A glutamate at the end of a helix stood out on this target, offering a negative charge to the antibody's VL loops. The target was 50S ribosomal protein L29 from a Micrarchaeota archaeon, and the site joined that helix to another helix and its trailing loop. None of these antibodies was made or assayed, so all structures and binding effects are predictions.

Target sequence: MAVIKKNELKEMSAKAAQAKIADLEKAILELHGEGKREKVKPLRRTIAKLKTHIGQVMASTGEKPKV

Starting antibody Fv: VH: QVQLQQPGAELVKPGASVKLSCKASGYTFTDYIMHWVKQRPGRGLEWIGRINGGNGDTKYNEKFKSKATLTVDKPSSTAYMQLSSLTSEDSAVYYCARGYDESESAFVYWGQGTTLTVSS VL: QAVVTQESALTTSPGETVTLTCRSSTGAITENHIVNWVQEKPDHLFTGLIGGISTRAPGVPARFSGSLIGDKAALTITGAQTEDEAIYFCALLYNYRWVFGGGTKLTVL

Computed backbone of the complex, before any changes:
């Protein structure tokens, strides 16, 4: 599973981050189906970083982040 | 229709401070981010910073952190930028700008700009 | 710290297609980036043209389009008109901060 590099995140659009979250959620489902639940935590941490990033990108463009 | 109204000109002396205004109309001010941009002849555009019209949260270009202070007055739908310790390098046209919904934009609607002249 | 580079000047004629480019010092600009395009006409008349890579702002004529060409963002004017003579800036969002390019002066003769 891919880990998001800090520099890549700094340039990433909100739309790209949302797409990446969807990919990671699918990967979590696959890990559960393969009995690899111990590998889920890093993916969940990455999702949390992406969600925070989306808020920051929206605050940097034309409208305030939605609650 | 979105309108951003700025005074046309300000004349100030070196060492003073000035507070530039941007009065918004035609939209819900507290729902949007306001950006500030500096333009000097032959030097293009520089992004100064932005402020959330609802909660006053700010982000600055590091170059301007000690020069500019962004604030808002929600009842009057007005954004302000205070520039401190003015020098001739601060002589420029200053704009406020707003993006457009769901377009990943910050600079769609612009004020007409305030021409700041710092002169002894 | 990102540096954004544009052509200093371009000349075109009415009816021709012209493409302006925007390059980042941090690497290739991709569909995962946010780039805005802005037009400055005489007497400090600024109008936003493009948000994201290709999203046209309200009221912007269809002859203006945003895209990626190689590793650069591009603004294409298909069928340039004399009123398109202006200075065009791109801006890139990097680390939640905007960086403007130097601007391209477009002359339409």
């Amino acid at each position: 599973m891919a880990v998001i590099k800090k520099n890549e995140l700094k340039e990433m659009s909100a739309k790209a981050a949302q797409a990446k979250i969807a990919d990671l959620e699918k990967a979590i489902l696959e890990l559960h189906g393969e009995g690899k639940r111990e590998k889920v935590k890093p993916l969940r941490r990455t999702i949390a970083k992406l969600k925070t990033h989306i808020g920051q990108v929206m605050a940097s463009t034309g409208e305030k982040p939605k609650v | 229709q979105v309108q951003l109204q700025q005074p046309g000109a300000e004349l100030v002396k070196p060492g003073a401070s000035v507070k530039l205004s941007c009065k918004a109309s035609g939209y819900t001010f507290t729902d949007y981010i306001m950006h500030w941009v500096k333009q000097r002849p032959g030097r293009g555009l520089e992004w100064i910073g932005r402020i959330n019209g609802g909660n006053g949260d700010t982000k600055y270009n590091e170059k301007f952190k000690s020069k500019a202070t962004l604030t808002v007055d929600k009842p009057s739908s007005t954004a302000y930028m205070q520039l401190s310790s003015l020098t001739s390098e601060d002589s420029a046209v200053y704009y406020c700008a707003r993006g457009y919904d769901e377009s990943e934009s910050a600079f769609v609607y612009w004020g007409q700009g305030t021409t700041l002249t710092v002169s002894s | 710290q990102a540096v954004v580079t544009q052509e200093s000047a371009l000349t075109t004629s009415p009816g021709e297609t012209v493409t302006l480019t925007c390059r980042s010092s941090t690497g290739a600009i991709t569909e995962n980036h946010i780039v805005n395009w802005v037009q400055e006409k005489p007497d400090h008349l600024f109008t936003g043209l493009i948000g994201g890579i290709s999203t046209r702002a309200p009221g912007v004529p269809a002859r203006f389009s945003g895209s990626l060409i190689g590793d650069k963002a591009a603004l294409t004017i298909t069928g340039a008109q004399t009123e398109d003579e202006a200075i065009y800036f791109c801006a890139l969002l990097y680390n939640y901060r905007w960086v403007f390019g130097g601007g391209t002066k477009l002359t339409v003769l």

Numbering is sequential along each chain. Antibody residues are marked VH or VL, and the baseline means the best design so far.

At the start, VL gripped the target's Lys10, Glu11 and Ser13 and lay along its helix from His53 to Ser60. VH held the target from Ala59 to Lys64.

## Step 1: VL 33 and 96

VL H33N with VL Y96N was predicted to destabilize the complex severely. VL His33 had hydrogen-bonded to the target's Glu11, while VL Tyr96 in CDR-L3 had bonded to His53 and lain against Gln56 and Val57. No reliable pose emerged, perhaps because the shorter asparagines could not reach these partners. The starting design remained the baseline.

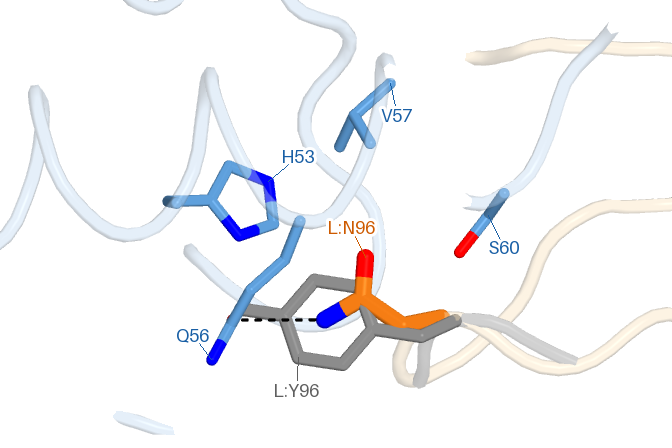
VL Y96N is shown by target His53, Gln56, Val57 and Ser60, with the old side chain gray, the new one orange and the target blue. Dashes in these pictures mark polar contacts in a single prediction; the text counts only contacts that most of the models share.

## Step 2: VH 101 and VL 33

With VH D101W and VL H33K, predicted binding was improved. VH Asp101 in CDR-H3 had placed a negative charge near the target's Glu63, whereas tryptophan rested against that residue. In CDR-L1, VL Lys33 replaced histidine's hydrogen bond to Glu11 with a salt bridge.

Removing a repulsion and adding an attraction plausibly outweighed losses elsewhere, including the salt bridge from VH Asp31 to the target's Lys64. Both swaps entered the baseline, their separate shares unknown.

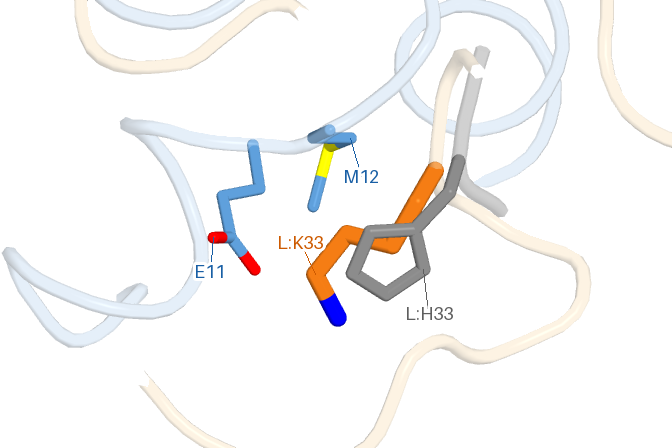
VL H33K is shown beside target Glu11 and Met12.

## Step 3: VH 104 and VL 96

VH E104D and VL Y96R made the antibody far less likely to bind, by the model. VH Glu104 had only grazed the target, but VL Tyr96 had fitted against its helix. A flexible, charged arginine may have been a poor substitute for that flat ring, though no dependable pose was available to check. Neither swap was kept.

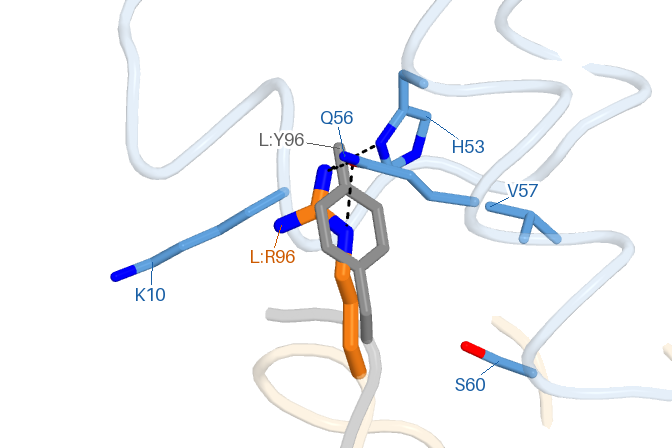
VL Y96R is shown with target Lys10, His53, Gln56, Val57 and Ser60.

## Step 4: VH 31 and VL 32

Predicted binding was essentially unchanged by VH D31E and VL N32S. VH Glu31 met the target's Lys64, which aspartate had only brushed. Like asparagine before it, VL Ser32 bonded to Ser13 through its backbone, but it lost contact with Ala16. Gains and losses may have cancelled, and the baseline stood.

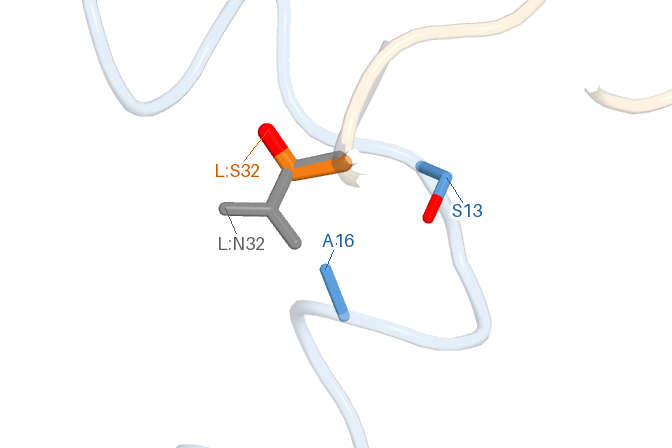
VL N32S is shown near target Ser13 and Ala16.

## Step 5: VH 31 and 33

The pairing of VH D31N and VH I33L was predicted to diminish binding sharply. In CDR-H1, VH Ile33 had nestled against the target's Ala59, Thr61, Gly62 and Glu63. Leucine branches differently and may have fitted poorly, while VH Asn31 gave up a negative charge near Lys64. The pose became uncertain, and both swaps were dropped.

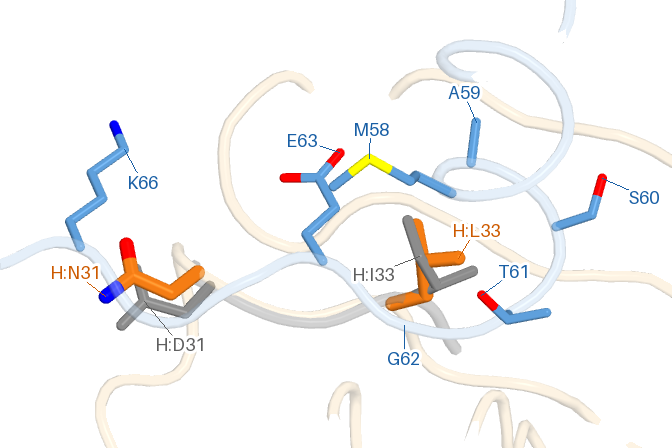
VH I33L and VH D31N are shown with target Met58 through Glu63 and Lys66.

## Step 6: VL 33 and 34

After VL K33H and VL I34N, predicted binding was greatly reduced. VL His33 returned to a hydrogen bond with the target's Glu11, giving up the salt bridge. Polar VL Asn34 scarcely reached Ser13, against which isoleucine had rested. Either loss could have loosened CDR-L1, and the baseline was retained.

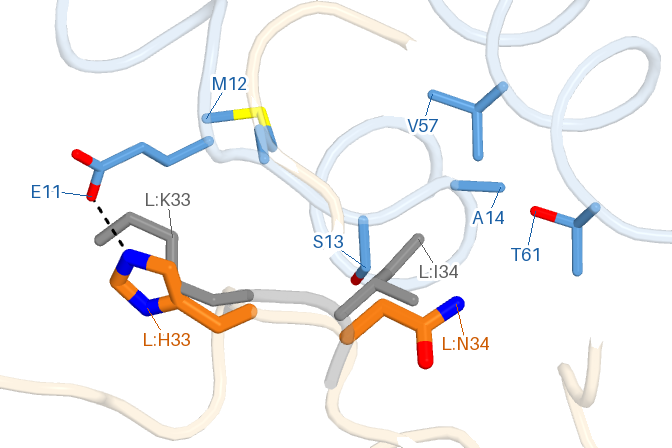
VL K33H and VL I34N are shown with target Glu11 through Ala14, Val57 and Thr61.

## Step 7: VH 105 and 106

VH S105I with VH A106F was predicted to destabilize the complex heavily. The original serine and alanine had sat close to the target's Thr61 with little contact. Enlarging both may have crowded CDR-H3 against the target, although the model gave no trustworthy pose. The pair was discarded.

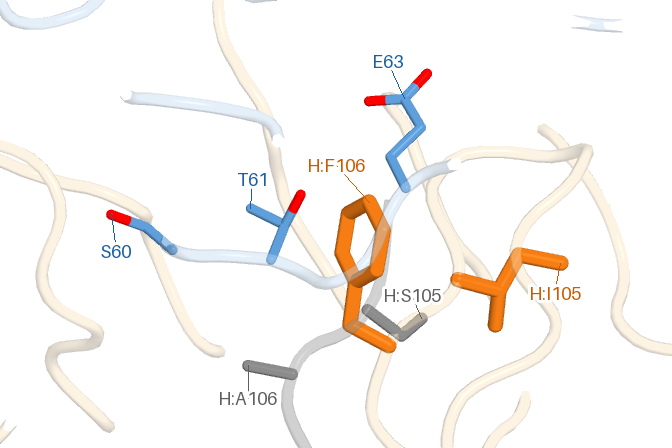
VH A106F and VH S105I are shown near target Ser60, Thr61 and Glu63.

## Step 8: VH 105 and VL 32

The model rated the antibody much less likely to bind with VH S105R and VL N32L. VL Asn32 had met the target's Ser13 and Ala16. Leucine removed a polar side chain there, and arginine brought charge near Thr61. Without a credible pose the cause stayed unclear, and neither was adopted.

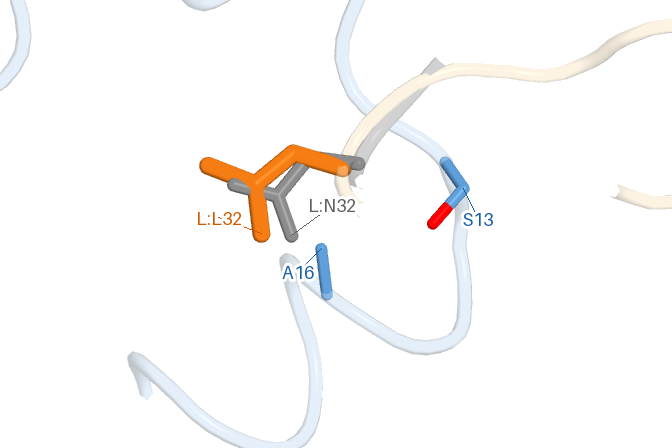
VL N32L is shown beside target Ser13 and Ala16.

## Step 9: VL 34 and 94

VL I34M and VL Y94G reduced predicted binding. VL Met34 preserved the contact with the target's Ser13, but glycine removed the ring that had covered Lys10 and Glu11. Neighboring VL Asn95 also lost its backbone bond to Lys10, suggesting a looser CDR-L3. The baseline did not change.

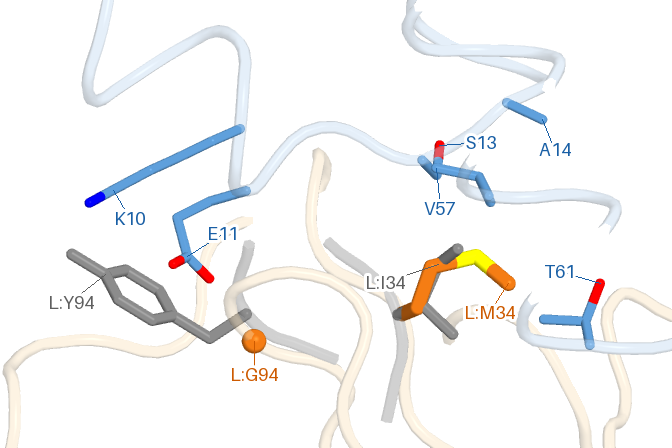
VL I34M and VL Y94G are shown with target Lys10, Glu11, Ser13, Ala14, Val57 and Thr61.

## Step 10: VH 100 and VL 96

Together, VH Y100E and VL Y96M were predicted to diminish binding. Either residue at VH 100 only skimmed the target's Gly62. VL Met96 lay against Gln56 and Val57 but lacked tyrosine's hydrogen bonds to His53 and Ser60, so nonpolar contact alone seemed insufficient. Both tyrosines stayed.

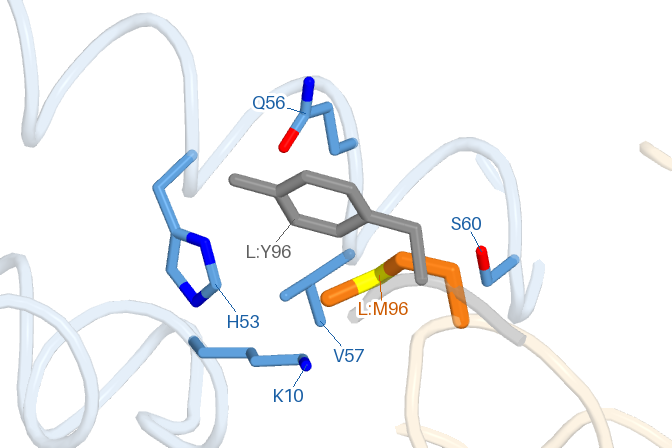
VL Y96M is shown with target Lys10, His53, Gln56, Val57 and Ser60.

## Step 11: VH 105 and VL 34

VH S105N and VL I34V were predicted to stabilize the complex. The smaller valine still rested on the target's Ser13, and asparagine, like serine, hardly touched Thr61. Nearby, VH Glu104 gained contact with Ala14 and a hydrogen bond to its backbone. That bond had also appeared in steps 4 and 10, so the contacts did not fully explain the gain. This design became the baseline.

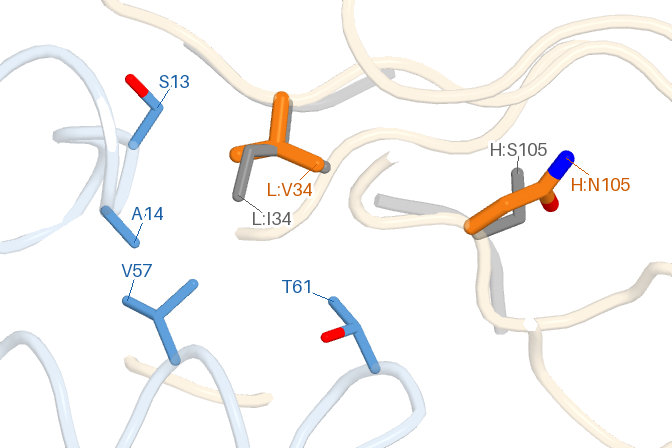
VL I34V and VH S105N are shown with target Ser13, Ala14, Val57 and Thr61.

## Step 12: VH 33 and 105

Predicted binding fell steeply with VH I33H and VH N105T. A polar ring replaced the isoleucine that had fitted between the target's Ala59 and Glu63, possibly spoiling that fit. No convincing pose remained to separate its effect from threonine's, and both were set aside.

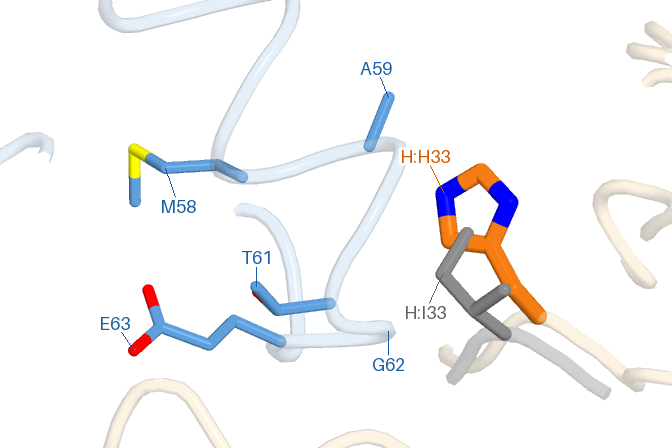
VH I33H is shown with target Met58, Ala59, Thr61, Gly62 and Glu63.

## Step 13: VH 33 and VL 93

VH I33V and VL L93P left the antibody far less likely to bind, by the model. The shorter valine kept the target's Ala59 and Gly62 but lost Thr61 and Glu63. Proline gave up leucine's contact with Ser60 and may have distorted CDR-L3, since VL Asn95 and VL Trp98 also lost contacts. The baseline held.

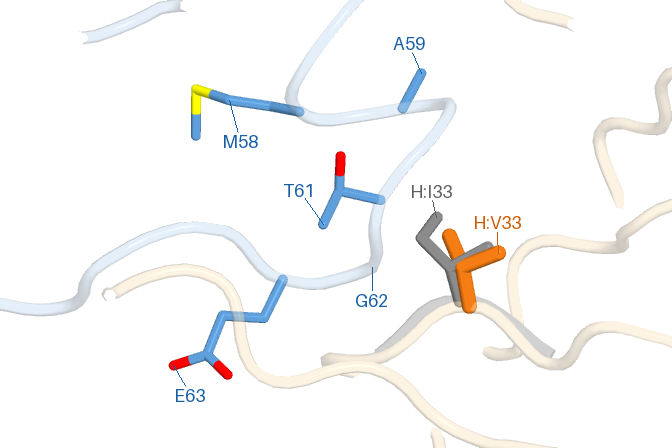
VH I33V is shown with target Met58, Ala59, Thr61, Gly62 and Glu63.

## Step 14: VH 104 and VL 96

Combining VH E104Y with VL Y96I was predicted to destabilize the complex greatly. The swaps removed the glutamate bonded to the target's Ala14 backbone and the tyrosine bonded to His53. Isoleucine has no hydroxyl to take over that role, which may help explain why no firm pose was found. Neither was carried forward.

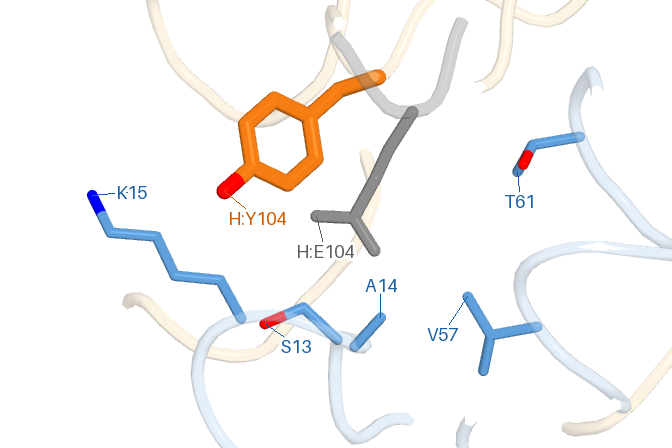
VH E104Y, laid onto the earlier design's pose, is shown with target Ser13, Ala14, Lys15, Val57 and Thr61.

## Step 15: VH 31 and 32

With VH D31S and VH Y32M, predicted binding was much reduced. In this baseline, VH Asp31 had bonded to the target's Lys64 backbone and VH Tyr32 had leaned on that lysine. Their replacements merely brushed Glu63, apparently releasing that part of the target loop. Both were rejected.

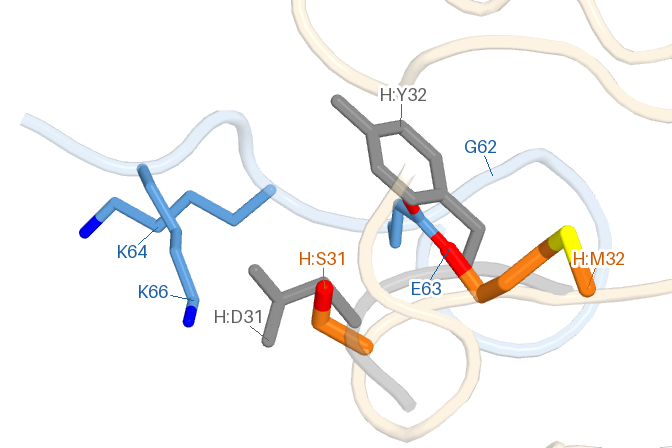
VH D31S and VH Y32M are shown with target Gly62, Glu63, Lys64 and Lys66.

## Step 16: VH 105 and VL 94

VH N105Y and VL Y94K were predicted to diminish binding. VL Lys94 formed a salt bridge with the target's Glu11 but gave up tyrosine's packing there and on Lys10. VH Tyr105 made little contact, and VH lost interactions with Gly62 and Lys64. The added charge pair apparently could not offset these losses, so the baseline remained.

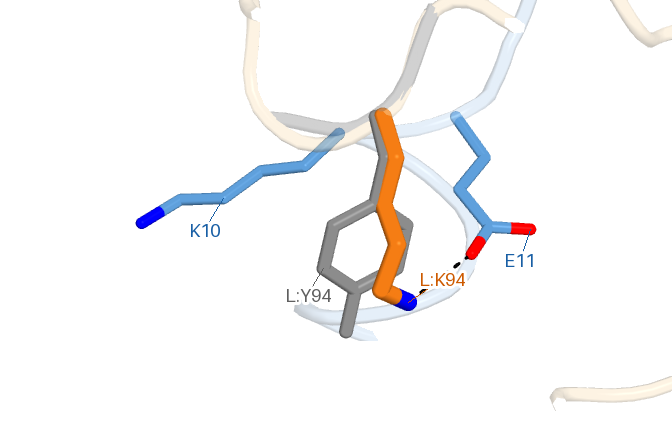
VL Y94K is shown beside target Lys10 and Glu11.

## Step 17: VH 102 and 105

VH E102D and VH N105S were predicted to boost binding. Neither acid at VH 102 touched the target consistently, and the restored serine only grazed Thr61 and Gly62. The benefit was probably indirect, perhaps through CDR-H3 shape. VH Tyr100 gained a backbone bond to Gly62, and VH Asp31 regained its salt bridge to Lys64, though some neighboring contacts disappeared. Both swaps were kept.

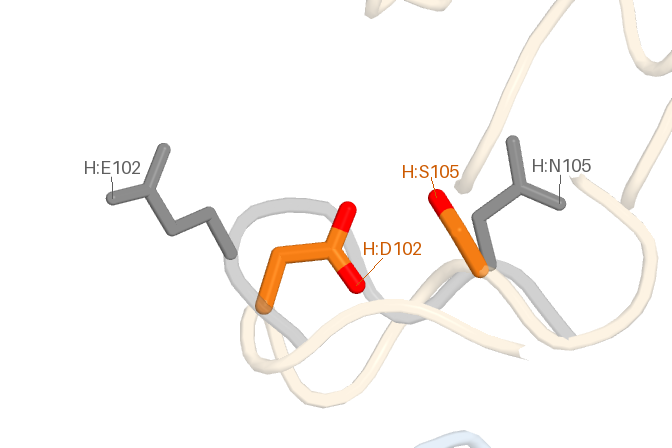
VH N105S and VH E102D are shown, with no target residue close enough to be drawn.

## The resulting antibody

The step 17 design was the best overall, with a confidently modelled interface and far better predicted binding than the start. It carried VH D101W, VH E102D, VL H33K and VL I34V.

Final antibody Fv: VH: QVQLQQPGAELVKPGASVKLSCKASGYTFTDYIMHWVKQRPGRGLEWIGRINGGNGDTKYNEKFKSKATLTVDKPSSTAYMQLSSLTSEDSAVYYCARGYWDSESAFVYWGQGTTLTVSS VL: QAVVTQESALTTSPGETVTLTCRSSTGAITENKVVNWVQEKPDHLFTGLIGGISTRAPGVPARFSGSLIGDKAALTITGAQTEDEAIYFCALLYNYRWVFGGGTKLTVL

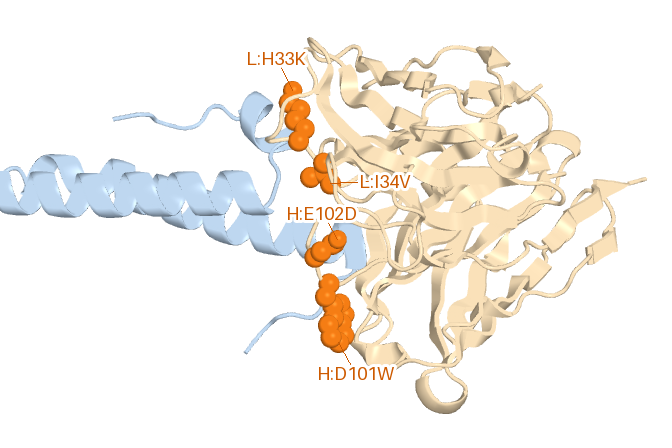
The whole final complex is shown with the target pale blue, the antibody pale orange and the side chains that differ from the start as orange spheres.

## What this target wanted

Because swaps came in pairs, preferences at single positions remain inferences. Around the target's Glu11, the predictions favored a positive lysine at VL 33, an aromatic ring at VL 94 and a compact nonpolar residue at VL 34. Along the helix, they favored VL Leu93 against Ser60 and VL Tyr96, whose ring and hydroxyl suited Gln56 and His53.

From the target's Ala59 to Pro65, they favored isoleucine's shape at VH 33, tryptophan rather than an acid at VH 101, and an acid at VH 31 near Lys64. Small residues at VH 105 and 106, with aspartate at VH 102, accompanied the best result. Target backbone bonds from VH His35, VH Arg50 and VL Trp98 were present at both start and finish, though those positions were never varied.

The predictions argued against replacing VH Ile33 or VL Tyr96, putting proline at VL 93, or trading established packing for an extra charge.